Substitutions in an antibody Fv modelled against a putative HTH-type transcriptional regulator

The target is a putative HTH-type transcriptional regulator from Eubacteriales, possibly a single domain of it: MDVEIKIDKNIETTKIVIYTKEMTDDISDLACKLSSNPSTIIMGFKDEKVFLLNRDDIFRFYTENNKIFASCLNENFKVKYRLYELEENLNGTSFIRISNSKIANFNKVSSLDMGISGTISLKFKNGDITFVSRRYVDKIKKYLNL

The starting Fv, numbered sequentially along each chain, is: VH: EVQLVQSGAEVKKPGASVKVSCKASGYTFSNYDYYWVRQAPGQGLEWIGEIFAEDGETNFNEKFKSRATLTVDTSTSTAYLELSSLRSEDTAVYYCARAGNPGYWGQGTLVTVSS VL: DIQMTQSPSSLSASVGDRVTITCKASQNINIWLAWFQQKPGKAPKGLIYSASNLVSGVPSRFSGSGSGTDFTLTISSLQPEDFATYYCQQVNIIPFTFGQGTKVEIK

The two are predicted to dock like this:
Amino acid sequence: MDVEIKIDKNIETTKIVIYTKEMTDDISDLACKLSSNPSTIIMGFKDEKVFLLNRDDIFRFYTENNKIFASCLNENFKVKYRLYELEENLNGTSFIRISNSKIANFNKVSSLDMGISGTISLKFKNGDITFVSRRYVDKIKKYLNL
Amino acid sequence: EVQLVQSGAEVKKPGASVKVSCKASGYTFSNYDYYWVRQAPGQGLEWIGEIFAEDGETNFNEKFKSRATLTVDTSTSTAYLELSSLRSEDTAVYYCARAGNPGYWGQGTLVTVSS
Amino acid sequence: DIQMTQSPSSLSASVGDRVTITCKASQNINIWLAWFQQKPGKAPKGLIYSASNLVSGVPSRFSGSGSGTDFTLTISSLQPEDFATYYCQQVNIIPFTFGQGTKVEIK
């Protein structure tokens, strides 16, 4: 196993990337040992690479073309969880289901707008905007004590 | 510039169907929800229903649910309202709108139902 | 369905007048009410959301108040461009019903 350290003064948080042909128990065990809080690691997939995503860096999970993605600051990663599994595993956290196809991290929301149409729009700290579907509006109002 | 441009006026006979288009430009179409409102001549406003472009989820005024179909085509950034089994009381201007603050509205499409 | 009843149905006013329009919901809608302005041949334009919040770009002479079932739109000093029809809409329970409208005419 080759190890490479790249120093970049523009990096705000240190990250670890594991290049592997396939996920194995050994790779999973390594990821757990490297994490100071293994329960907050989510496996992301992009360009045939596996990324160890810190949950706190994820803005939202969403469905696109029958695949689930985690949205991070500048890039998106495929995840191998279904949304209901993510909702269950993230119960009691800042991750709240906002539609049949989306889960939002409210720690990454910079502002909330209840516009004229009676929906709730969320603006994330990276400038992205998303909407809470009608079915979930009452849940979000209750979560925010509105 | 954010724009919603609707299809042109339609004249239909009772019992026919109409499909009104609402083409979006100036933003990412699939990140928003779209709703439809109609206004009969000299009358007030009536909410028809909404569609979320991300996943196609719809909600309807029960008055229209059996006759109205809402769809989106993300490849053309276009929302559609189809209303079937038209009656003379369906004569109205039909508006599409994108949710948000401020809201963006199409210019309206007059649908006239007459024999 | 929630019925929204506006009062008055029409009014005549002069430039500079204070105008008050009321909207009553048939059941509690909390603060989930919007106000719209519509001029002939144009799409409606949003003025107020969540009962009292001014839509961006709307003049400060417009204000909204109320909660529960009773809501008010106020124009503090009517301007020539404010002659229009005004609608309230509840956005709490589908279908999102509108009031019947209030026509504000020049005196």

All structures and changes in binding described here come from computation, not experiment.

1. Light-chain V91N, in CDR-L3, leaves predicted affinity about the same. The starting design cannot be placed reliably on the target, so the valine's contacts are unknown. The asparagine hydrogen-bonds to the backbone of target I116 and lies against S117 and G118. An amide suits exposed backbone, but these contacts bring no clear gain, and the starting design remains the current lead.

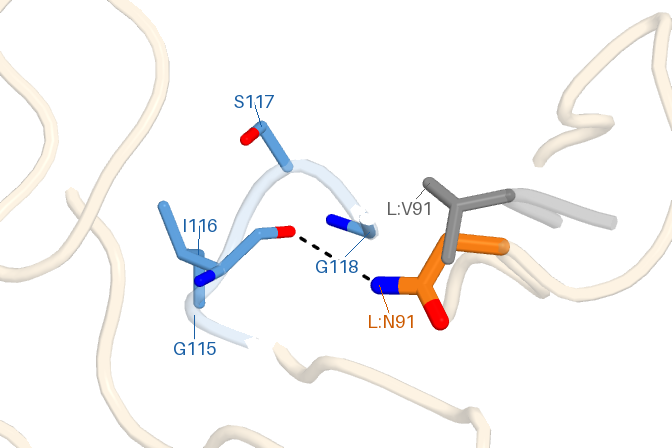
Light-chain V91N beside target G115, I116, S117 and G118, with the old side chain in gray, the new one in orange and target residues in blue. Dashes in these pictures mark polar contacts in a single prediction; the text counts only contacts that most of the models share.

2. Light-chain Y49F and F96Y together are expected to reduce affinity. The first removes a hydroxyl from a framework ring, and the second adds one in CDR-L3. Neither this candidate nor the current lead has a dependable binding geometry, so contacts cannot explain the decline. Both substitutions are dropped.

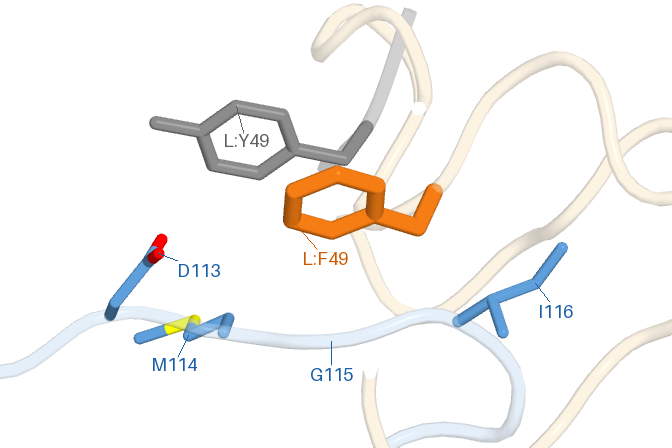
Light-chain Y49F with target D113, M114, G115 and I116.

3. With heavy-chain N31I and D33H, both in CDR-H1, predicted affinity is much higher. The Fv now settles into a defined position, where I31 grazes target F131 and H33 rests against target T119. Replacing a small amide and a carboxylate with a hydrocarbon and a ring plausibly suits this largely nonpolar strand surface, although neither substitution can be credited alone. The candidate becomes the current lead.

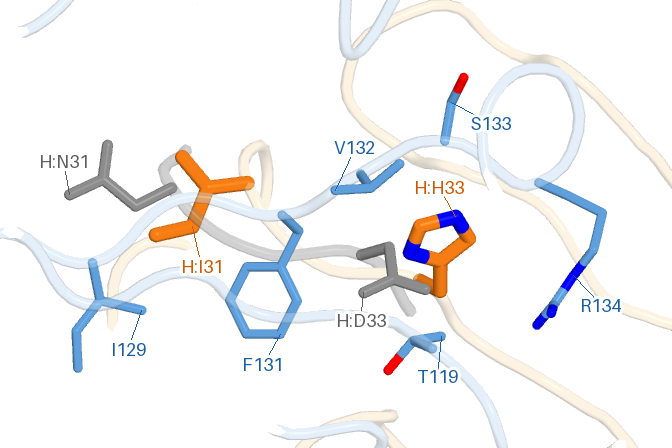
Heavy-chain N31I and D33H near target T119, I129, F131 and S133.

4. Heavy-chain I31F combined with light-chain F96D is predicted to be very harmful. In the current lead, I31 makes only marginal contact with target F131, while F96 lies against target R134. After the substitutions, the complex can no longer be modelled with confidence. Aspartate might seem a natural partner for arginine, but it gives up the broad aromatic face on which that side chain can rest. The bulkier residue at heavy-chain 31 could also be responsible, and neither is kept.

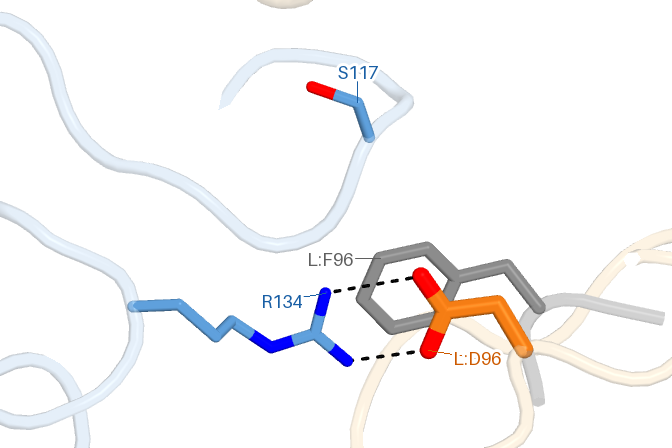
Light-chain F96D with target S117 and R134.

5. Heavy-chain D55E, in CDR-H2, is expected to enhance affinity greatly. The aspartate hydrogen-bonds to target N100. The glutamate instead bonds to target S99 and to both the side chain and backbone of S101, against which it also rests. Heavy-chain E54 loses its own bonds to these serines, and light-chain N92 loses one to target K141. The charge is unchanged, so the benefit probably comes from reach, with an extra methylene placing the carboxylate among several hydrogen-bond donors. This candidate takes over as the current lead.

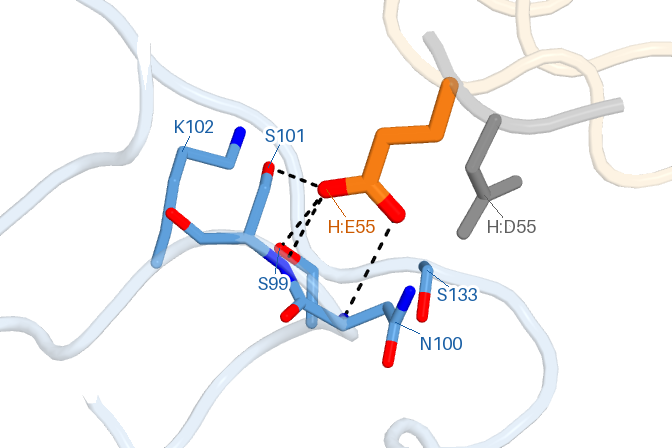
Heavy-chain D55E beside target S99, N100, S101 and K102.

6. Heavy-chain N101K, in CDR-H3, makes little difference to predicted affinity. Both residues lie against target D113, but the asparagine's hydrogen bond to it becomes a salt bridge with lysine. Elsewhere, hydrogen bonds form between heavy-chain E57 and target S133, and between light-chain N92 and target K141. The cost of desolvating and ordering a lysine may offset the new charge pair. The current lead keeps N101.

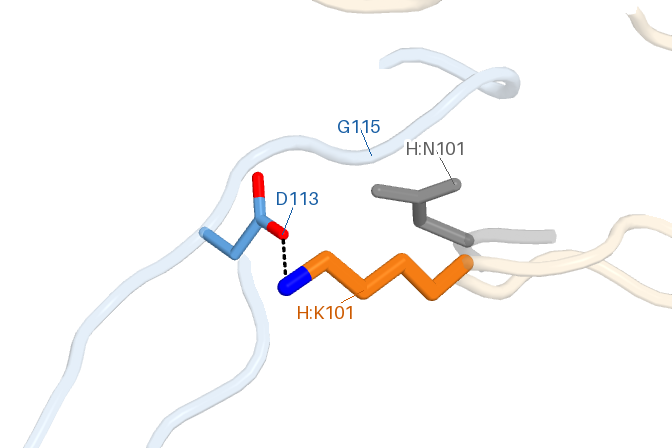
Heavy-chain N101K with target D113 and G115.

7. Light-chain L33V is predicted to be harmless, though no improvement. Neither residue makes sustained contact with the target from this CDR-L1 position, which probably explains why a slightly smaller hydrophobic side chain is tolerated. The substitution is not carried forward.

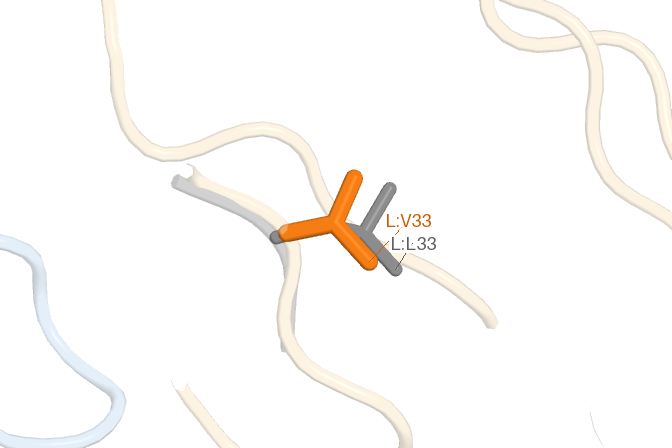
Light-chain L33V, with no target residue close enough to be drawn.

8. Predicted affinity is lower with light-chain S50T and F96L. In CDR-L2, threonine makes fuller contact with target M114 than serine does, and light-chain N92 gains a hydrogen bond to target K141. Leucine at 96, however, only brushes target S117 and R134, whereas phenylalanine sits firmly against the arginine. Losing the ring may outweigh the gains, although the two substitutions are not separated. The current lead stands.

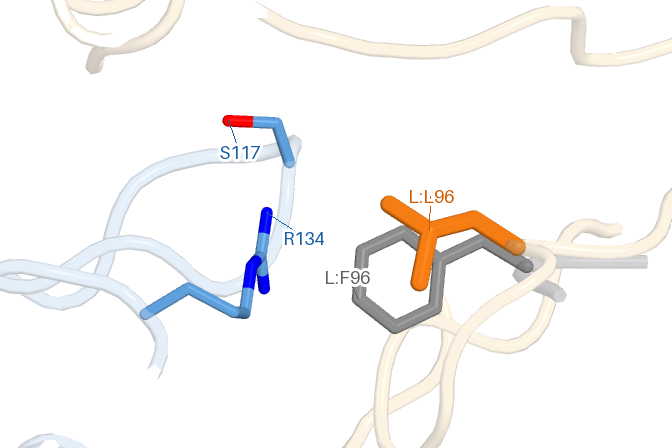
Light-chain F96L near target S117 and R134.

9. Heavy-chain F52T and E54D, both in CDR-H2, are predicted to be harmful as a pair. F52 lies against target F131 and S133, while threonine has no lasting contact. Aspartate at 54 preserves the salt bridge with target K102 but lacks the close packing of glutamate, and heavy-chain E57 loses its hydrogen bond to the backbone of target R135. The shorter side chains appear to cover too little of the target, even with the charge pair intact. Both are discarded.

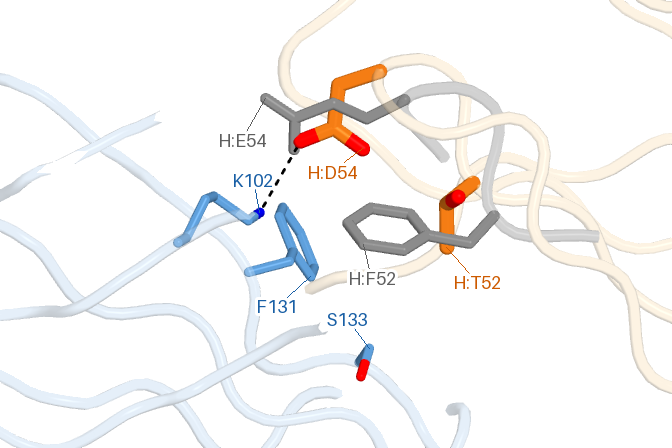
Heavy-chain F52T and E54D with target K102, F131 and S133.

10. Combining heavy-chain N59D and G100L is expected to reduce affinity. In CDR-H2, D59 retains the asparagine's contact with target R134 and adds a salt bridge to R135. Heavy-chain E57 also pairs with target R135, in place of bonding to its backbone, and gains a hydrogen bond to S133. In CDR-H3, leucine reaches target F131, but the glycine's backbone hydrogen bond to target S117 disappears. One possible reading is that the loop needs glycine to approach the target closely, though the added charge may share the blame. Neither substitution is adopted.

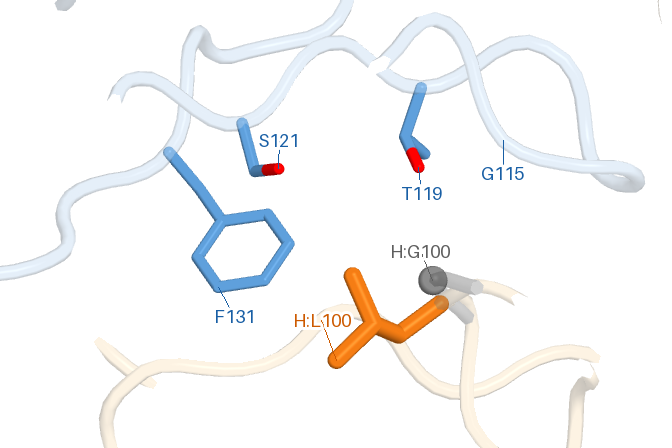
Heavy-chain G100L among target G115, T119, S121 and F131.

11. Light-chain S50G is expected to have little effect on affinity. Glycine, like serine, only skims target M114. Nearby, light-chain I31 comes against target M114 and light-chain N30 bonds to the backbone of target L146, while light-chain W32 loses contact with L146. Heavy-chain E57 gains a hydrogen bond to target S133. These shifts seem to balance, and the current lead retains its serine.

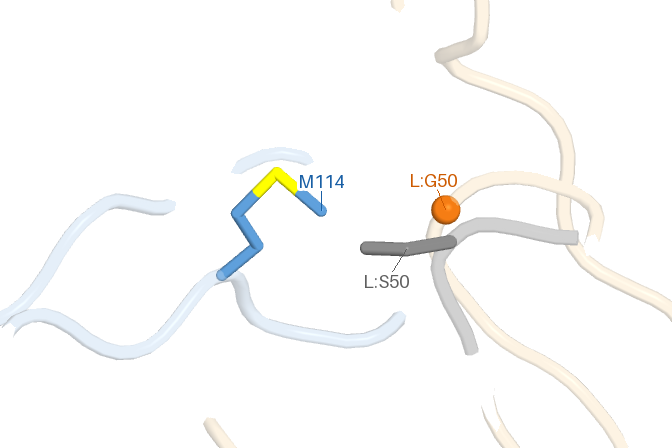
Light-chain S50G next to target M114.

12. Heavy-chain Y35T together with light-chain Y49V is expected to enhance affinity. In CDR-H1, threonine keeps only a trace of the tyrosine's contact with target S117. In the light-chain framework, valine meets both target G115 and I116, where tyrosine meets only I116. Heavy-chain W105 now reaches target I116 too, heavy-chain N101 bonds to the backbone of target M114, and heavy-chain E57 bonds to target S133, although heavy-chain A99 loses contact with target T119. Removing two bulky rings may let the strand carrying I116 settle more closely between the chains. The pair, whose separate effects are unknown, enters the current lead.

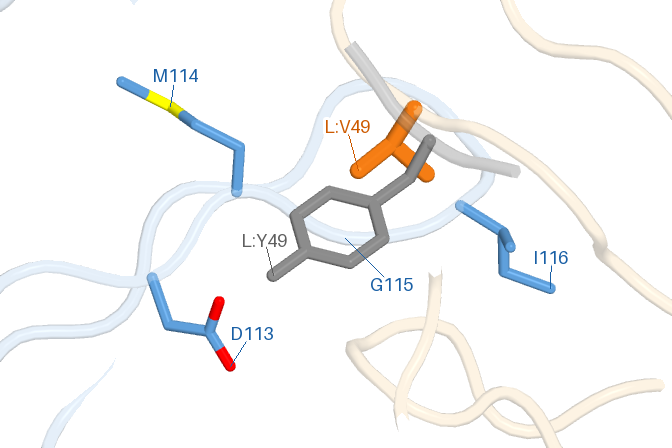
Light-chain Y49V alongside target D113, M114, G115 and I116.

13. With heavy-chain H33K and light-chain F96L, predicted affinity is far lower. In the current lead, H33 lies against target T119 and F131, and F96 against target R134. The candidate has no reliable placement on the target. A flexible, charged lysine is probably a poor replacement for a ring on this surface, but F96L also appears in an earlier unfavorable candidate, so either or both may be responsible. The current lead is unchanged.

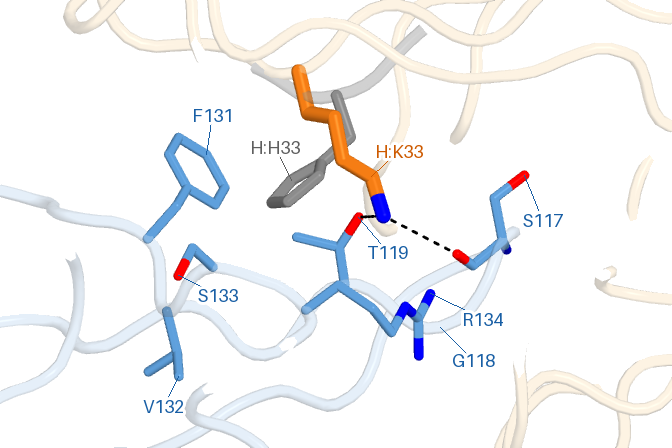
Heavy-chain H33K near target T119, F131, S133 and R134.

14. Heavy-chain N101K and G103D, both in CDR-H3, leave predicted affinity essentially level. N101 rests against target D113 and bonds to the backbone of M114, whereas lysine here makes only glancing contact with D113, M114 and G115. Aspartate at 103 meets target I116 more fully than glycine does, but heavy-chain W105 loses its contact with that residue. The candidate appears to trade contacts without net benefit and is set aside.

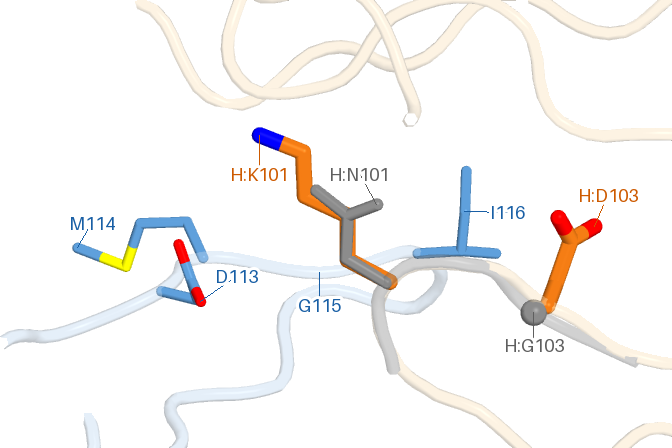
Heavy-chain N101K and G103D with target D113, M114, G115 and I116.

The best design overall is candidate 12, which carries heavy-chain N31I, D33H, Y35T and D55E and light-chain Y49V. Its interface is modelled with confidence, and its predicted affinity is far higher than that of the starting design.

Its sequence is: VH: EVQLVQSGAEVKKPGASVKVSCKASGYTFSIYHYTWVRQAPGQGLEWIGEIFAEEGETNFNEKFKSRATLTVDTSTSTAYLELSSLRSEDTAVYYCARAGNPGYWGQGTLVTVSS VL: DIQMTQSPSSLSASVGDRVTITCKASQNINIWLAWFQQKPGKAPKGLIVSASNLVSGVPSRFSGSGSGTDFTLTISSLQPEDFATYYCQQVNIIPFTFGQGTKVEIK

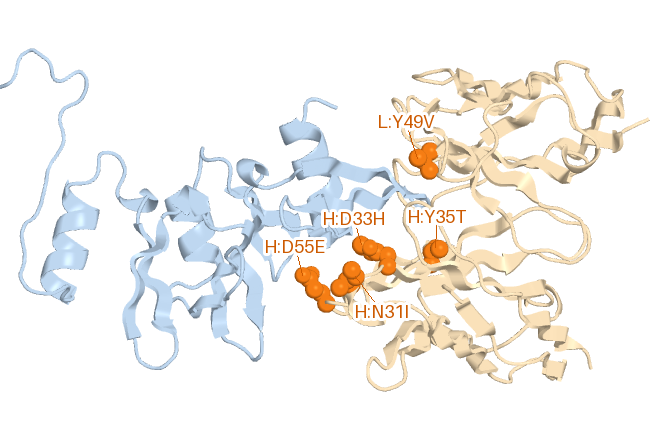
The final complex, with the target in pale blue, the binder in pale orange and side chains that differ from the start as orange spheres.

On this target, the predictions favor a close, largely nonpolar fit around M114 to T119 and F131, flanked by acidic side chains. Target I116 is held by light-chain F36 and V49 and heavy-chain W105, and shares a backbone hydrogen bond with heavy-chain G100. Smaller residues at heavy-chain 35 and light-chain 49 are favored as a pair. Rings cover the neighboring surfaces: heavy-chain Y32, H33 and F52 at target F131, light-chain W32 at target M114, K141 and L146, and light-chain F96 at target R134.

Among the polar contacts, the clearest predicted preference is for glutamate over aspartate at heavy-chain 55, facing target S99 and S101. Heavy-chain E54 and E50 pair with target K102 and R134, respectively, and heavy-chain E57 bonds to target S133 and the backbone of R135.

The predictions argue against replacing heavy-chain H33, F52 or G100 or light-chain F96, shortening heavy-chain E54, or enlarging heavy-chain I31, although each of these warnings rests on paired substitutions. They also give no reason to add charge merely to form a salt bridge, since new pairings with target D113 and R135 come with no predicted gain.